Target, a bacterial flagellar protein: MLNKINNIIINNPSQANKNTKQDNTINFADVLANKQSEMEVKFSGHAKERLRQQNITISATDLDKINDATKMAEKKGSKESLMLLRDLALVVNISNKTVITAVDKERQKDKIFTNIDSTIIL

Starting minibinder: SDEDLVEFMEDILPDIEDVPDEEEMRMIFETALNLVVSNMEDEELARRLRREFRRRFERMLRRRRSQ

Predicted complex (target, then binder):
Amino acid sequence: MLNKINNIIINNPSQANKNTKQDNTINFADVLANKQSEMEVKFSGHAKERLRQQNITISATDLDKINDATKMAEKKGSKESLMLLRDLALVVNISNKTVITAVDKERQKDKIFTNIDSTIIL
Amino acid sequence: SDEDLVEFMEDILPDIEDVPDEEEMRMIFETALNLVVSNMEDEELARRLRREFRRRFERMLRRRRSQ
């Protein structure tokens, strides 16, 4: 049980103390705000809402991966990309460096992932 | 398959209808459409899909503006 029941606390078993759970006021918006000045990638309002609706936690490390992958895709001349982050597929406009939506339906992710040659696995 | 890519676009269009900002809605639509079309194997189908989905998107915008 890694995901919904095993929130951030399980992802840090060596630090399964009460502080991590008590400090669970940090959410995606806060993580993004703290990292935004270091990143070129942005999240659209729609993407933020989809992540919120799906109760998806994206860590600072995840944001670093997304940012680095966006820069690499830009160097390769890509204009759009699909990025797979664990159980989440992110549709990214590379030209604008913006994550435009997130797809968490298992069926749709699998079909898109296998049909998009430029899919980046994070 | 091209069919799977078309199905993805069919899911995107209603998903974005409620996006408040029209410019953001257009960006989402165009990004998804370009991603799909650039990965289709059947070029003729890709051209038809681009035309058809753009027509449907513009109808959606007109309907929304009249409300």

Every structure and outcome here comes from computation, so "better" and "worse" describe predictions, not measured affinities.

## S1A, E7R, L35V and N39E

Q: Binder S1 hydrogen-bonds to target N115, and binder E7 forms a salt bridge with target K111. On the binder's second helix, L35 packs against target E80, S81 and I116; just beyond, N39 touches target I116 and hydrogen-bonds to the D117 backbone. Do S1A, E7R, L35V and N39E together enhance predicted binding?

A: No, they greatly reduce it, leaving no reliable pose. None of the four can be singled out, and the starting sequence remains the working design.

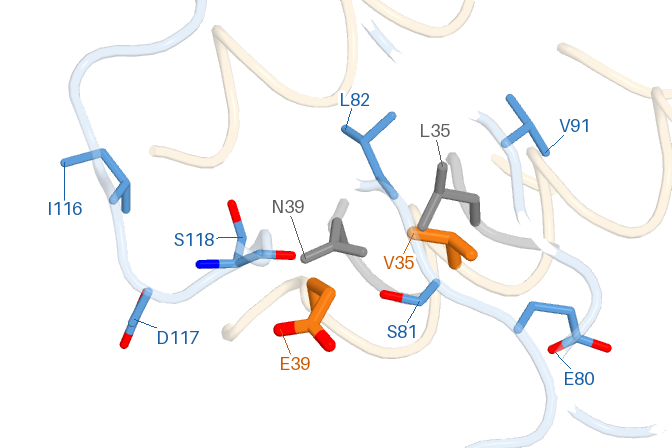
L35V and N39E near target E80, S81, I116 and D117, with old side chains gray, new ones orange and target residues blue. Here and below, any dashes link polar atoms that lie close in one sampled model; a bond that most other predictions lack is treated as absent in the text.

## A32D

Q: Binder A32, in the second helix, just grazes target I100. Is predicted binding diminished in the A32D mutant?

A: Yes, severely, and no convincing complex forms. A charge probably sits badly beside this hydrophobic patch.

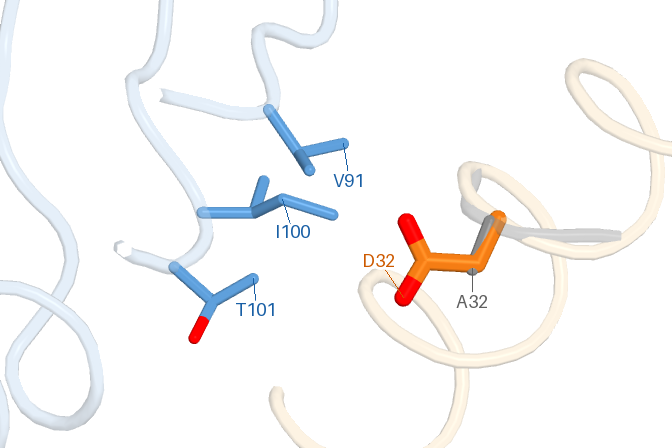
A32D laid onto the earlier pose, near target V91, I100 and T101.

## F8T

Q: Binder F8, in the first helix, rests against target I112. Would F8T disrupt modelled binding?

A: Yes, it is plainly weaker. Threonine still reaches I112, but presumably buries less hydrophobic surface than the ring.

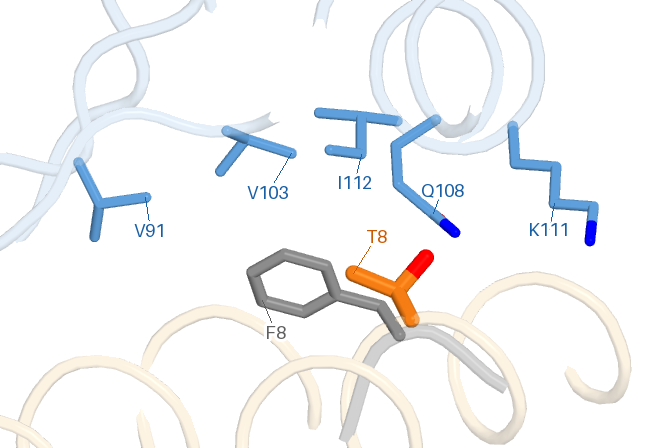
F8T near target V103, Q108, K111 and I112.

## L35P

Q: Binder L35 lies against target E80, S81 and I116. With L35P, would the binder be expected to hold on more firmly?

A: No, far less firmly, and its placement becomes uncertain. Proline lacks a backbone amide hydrogen and likely distorts the second helix.

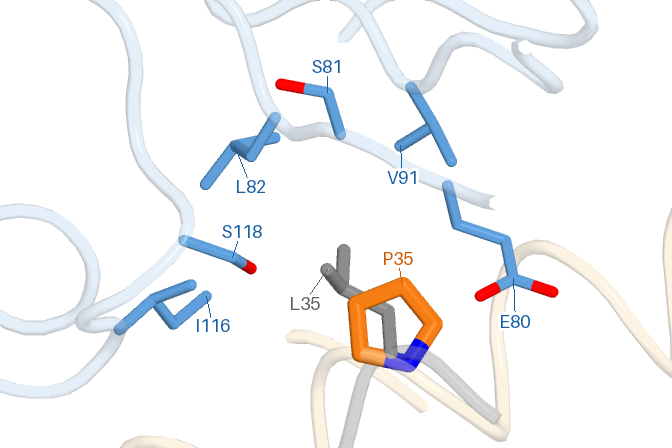
L35P near target E80, S81 and I116.

## M27K

Q: Binder M27, in the second helix, brushes target S44, N93, N96, T98 and I100. Does M27K enhance predicted binding?

A: No, it reduces it sharply, with no dependable pose. Even these light contacts may shelter the position too much for a charge.

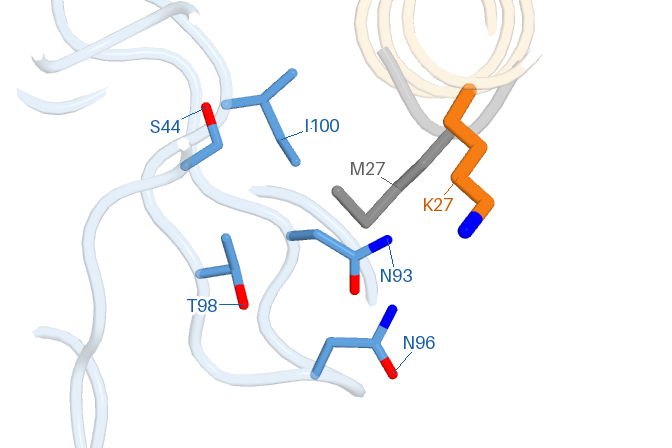
M27K near target S44, N93, N96, T98 and I100.

## I28F

Q: Binder I28, in the second helix, packs against target H46 and I100. Is modelled binding diminished by I28F?

A: No, it is enhanced, and I28F enters the working design. The ring keeps both contacts and adds target T101, suggesting it fills the space better. Binder F8 and M27 also gain packing against target Q108 and N93, respectively, though binder D15 loses a hydrogen bond to target H46.

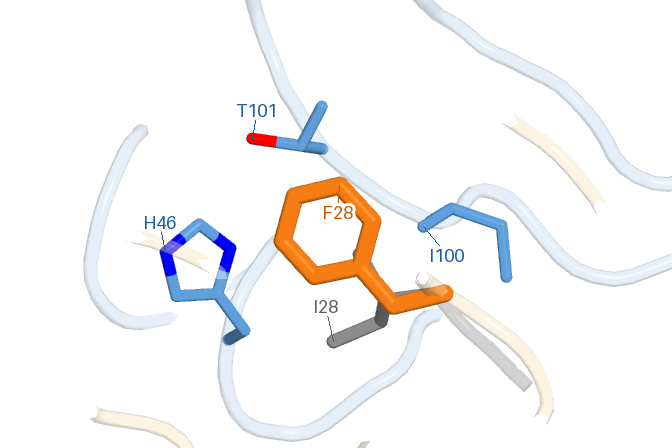
I28F near target H46, I100 and T101.

## E41R

Q: Binder E41 sits in a loop and has no lasting contact with the target. Would E41R disrupt predicted binding?

A: No, it enhances it, and E41R is carried forward. The arginine makes no lasting contact either, so the interface does not explain the gain.

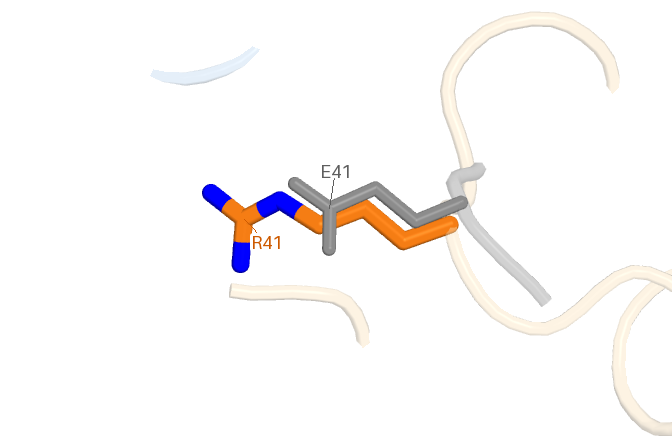
E41R, with no target residue close enough to draw.

## D4Y, F8Q, D15R and T31K

Q: Binder D4 touches target K111, while F8 now lies among target V103, Q108, K111 and I112. Binder D15 pairs with target R50, and T31 packs against target E80, N93 and I100, hydrogen-bonding to N93. With D4Y, F8Q, D15R and T31K, would the modelled grip be firmer?

A: No, it is far weaker, with no credible pose. Putting arginine opposite R50, removing the ring and crowding the threonine's site could all contribute.

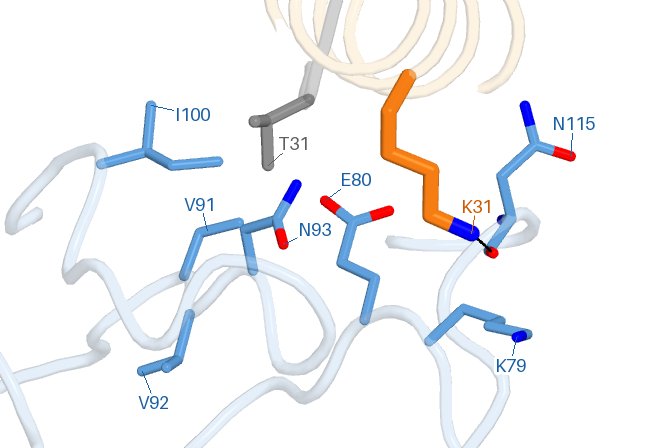
T31K near target E80, N93 and I100.

## D18E

Q: Binder D18, at the end of the first helix, stays clear of the target. Does D18E enhance predicted binding?

A: No, it is essentially unaltered. The longer side chain keeps its charge and still finds no steady partner. The working design retains D18.

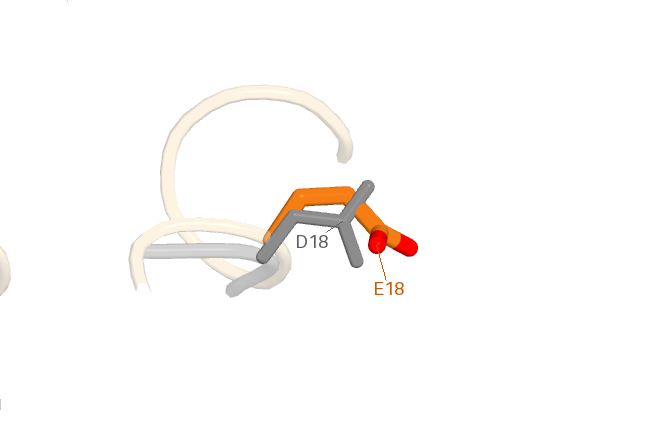
D18E, with no target residue near enough to show.

## D4A, D11M, M27L and A32V

Q: Binder D4 touches target K111, and D11 forms a salt bridge with it. Binder M27 packs against target N93, N96, T98 and I100, while A32 now has no steady contact. Is predicted binding diminished by D4A, D11M, M27L and A32V?

A: No, it is enhanced, and all four join the working design. Binder M11 packs against target R107 and makes a backbone hydrogen bond to it. Binder L27 keeps target N96, T98 and I100, V32 grazes target V91, and A4 brushes target D110, I112 and N115.

The first helix seems to resettle: binder L5 gains target I112 and D15 gains a salt bridge to target R107, while E7 loses its bridge to target K111. Added hydrophobic contact may help, but no single substitution can take the credit.

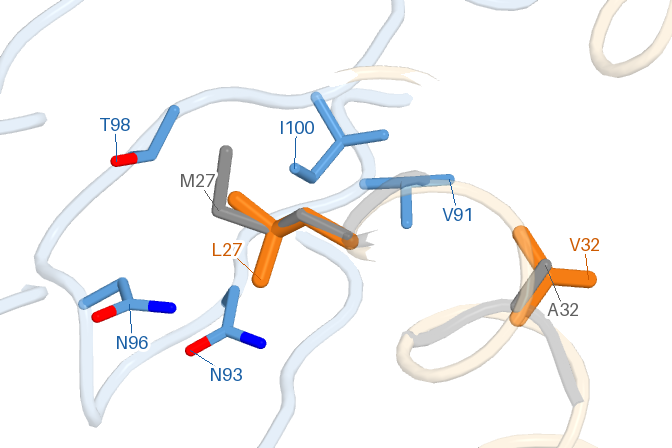
M27L and A32V near target V91, N96, T98 and I100.

## E7K

Q: Binder E7 now lies close to target D110, another negative charge. Would E7K disrupt modelled binding?

A: No, it looks undisturbed. Lysine only skims D110 and forms no salt bridge, so the original repulsion probably costs little. E7 stays.

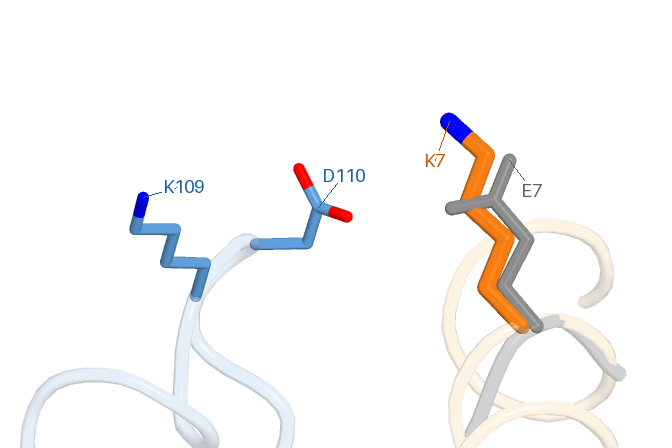
E7K near target K109 and D110.

## S1Y

Q: S1, at the binder's tip, hydrogen-bonds through its backbone to target N115. With S1Y, would the predicted hold be firmer?

A: No, much weaker. Tyrosine packs against N115 and hydrogen-bonds to its backbone, but binder F8 loses target V103 and M11 loses its hydrogen bond to target R107. The bulky ring may displace the first helix.

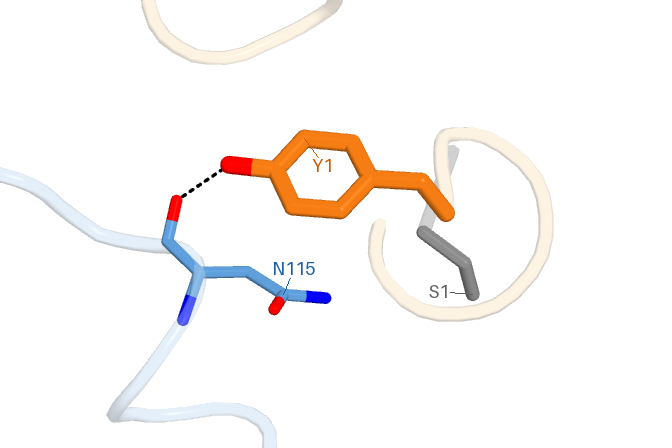
S1Y near target N115.

## S1T, L27S, T31A and N34K

Q: Binder S1 bonds to target N115, and L27 covers target N96, T98 and I100. Binder T31 and N34 hydrogen-bond to target N93 and E80, respectively. Do S1T, L27S, T31A and N34K enhance predicted binding?

A: No, they reduce it greatly. All three hydrogen bonds disappear, binder S27 loses steady contact, and A31 makes only glancing ones. Binder K34 touches target E80 without forming a salt bridge. These losses probably add up, but their shares are unknown.

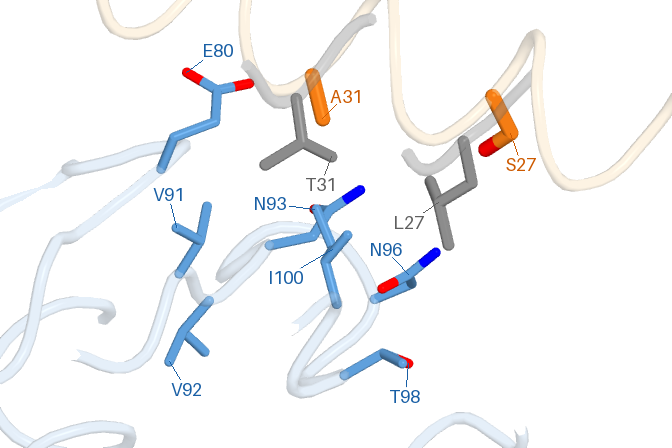
T31A and L27S near target E80, N93, N96, T98 and I100.

## E24M

Q: Binder E24, early in the second helix, touches target S44 and hydrogen-bonds to the backbone of target G45 and H46. Is modelled binding diminished by E24M?

A: Yes, plainly. Methionine keeps the S44 contact but loses the hydrogen bonds. The carboxylate likely caps exposed backbone amides at the start of the target's helix.

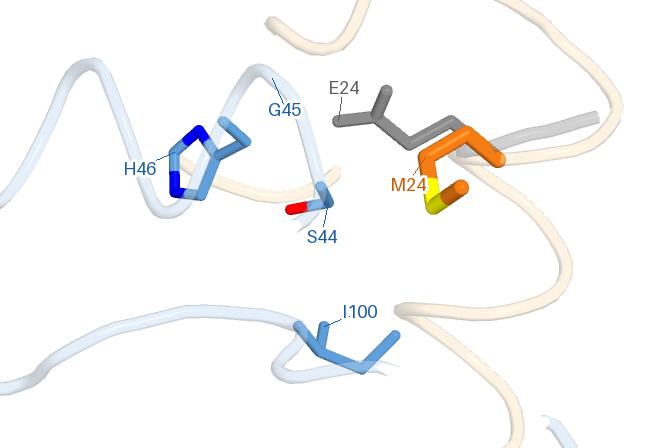
E24M near target S44, G45 and H46.

## T31I

Q: Binder T31 nestles among target E80, N93 and I100, hydrogen-bonding to N93. Would T31I alone disrupt predicted binding?

A: Yes, severely. Isoleucine still packs against N93 and I100, but loses E80 and the hydrogen bond, and contacts along the binder's first helix rearrange. The site appears to need threonine's hydroxyl, its small size, or both.

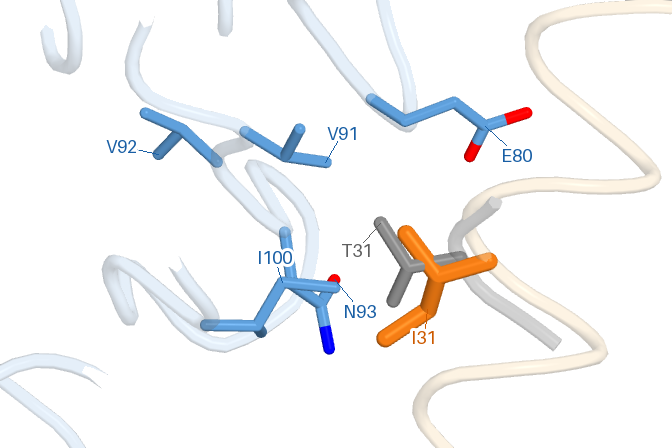
T31I near target E80, N93 and I100.

## L27P

Q: Binder L27 lies across target N96, T98 and I100. With L27P, would the binder be expected to grip more firmly?

A: No, far less firmly. Proline makes no steady contact, and binder F8 loses target V103. Lost packing and a strained helix are both plausible causes.

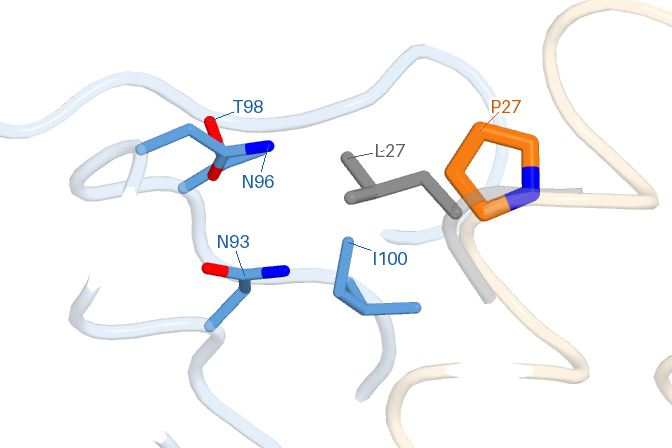
L27P near target N96, T98 and I100.

## L5H

Q: Binder L5, in the first helix, packs against target I112 and N115. Does L5H enhance modelled binding?

A: No, it reduces it sharply. Histidine touches target I116 instead, while binder F8 loses target V103 and L27 loses target N96. The polar ring probably fits leucine's place poorly and shifts the binder.

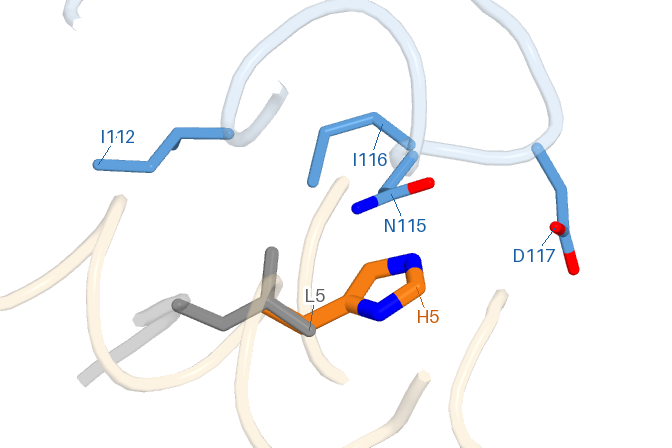
L5H near target I112, N115 and I116.

## L35M

Q: Binder L35 contacts target E80, S81 and I116. Is predicted binding diminished by L35M?

A: No, it is about the same. Methionine trades target S81 for V91, and binder N34 loses its hydrogen bond and packing with target E80. Another long, helix-friendly hydrophobic residue seems to serve, but the working design keeps L35.

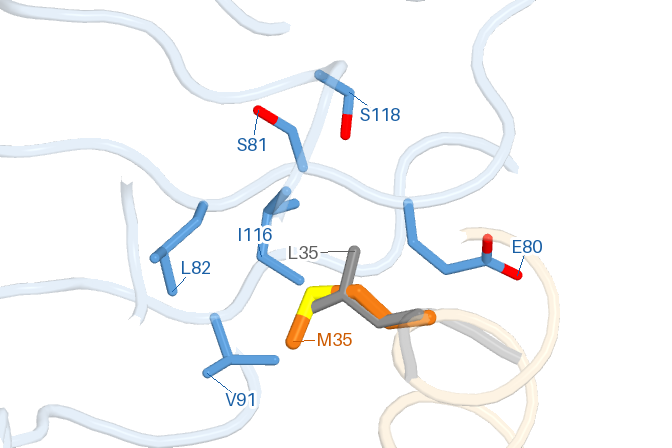
L35M near target E80, S81, V91 and I116.

## A4R

Q: Binder A4 lightly touches target D110, I112 and N115. Would A4R disrupt modelled binding?

A: No, it looks undisturbed, and A4 is retained. Arginine packs against D110 and forms a salt bridge, yet gains nothing overall, perhaps because water competes for both charges.

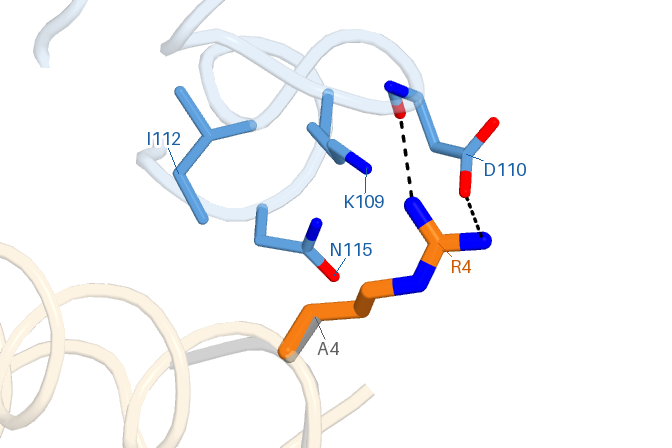
A4R near target D110, I112 and N115.

## What the target favors

The best design carries D4A, D11M, M27L, I28F, A32V and E41R. It has a confidently modelled interface and is predicted to bind far better than the start.

Its sequence: SDEALVEFMEMILPDIEDVPDEEEMRLFFETVLNLVVSNMRDEELARRLRREFRRRFERMLRRRRSQ

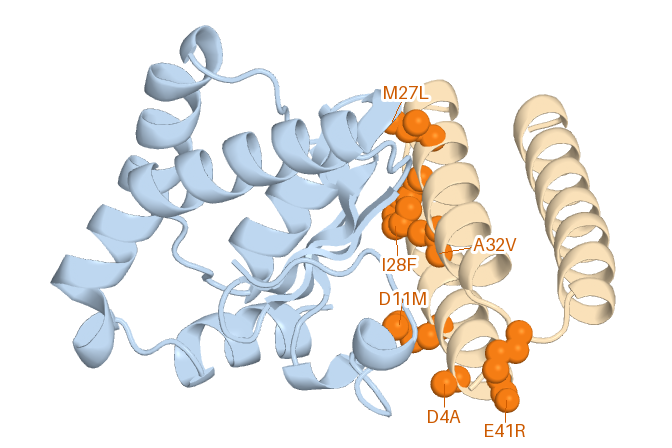
The final complex, with the target pale blue, the binder pale orange and side chains that differ from the start as orange spheres.

The predictions favor hydrophobic packing from two binder helices. On the first, L5 and the large ring of F8 cover target I112, with M11 against target R107. On the second, L27 and aromatic F28 flank target I100, while leucine or methionine at 35 meets target I116.

They also favor well-placed polar groups, especially binder E24 at the backbone of target G45 and H46, and T31 at target N93. A small serine suits the binder's tip. Binder D15 pairs with target R50 and R107, N34 with target E80, and N39 with the target's D117 backbone, though none of these three is tested alone.

The models disfavor proline in the second helix, lysine at binder position 27, aspartate at 32, histidine at 5, a bulky ring at 1, and nonpolar replacements at 24 or 31. Positive charges placed near target D110 bring no predicted gain, so an extra contact does not by itself make a better design.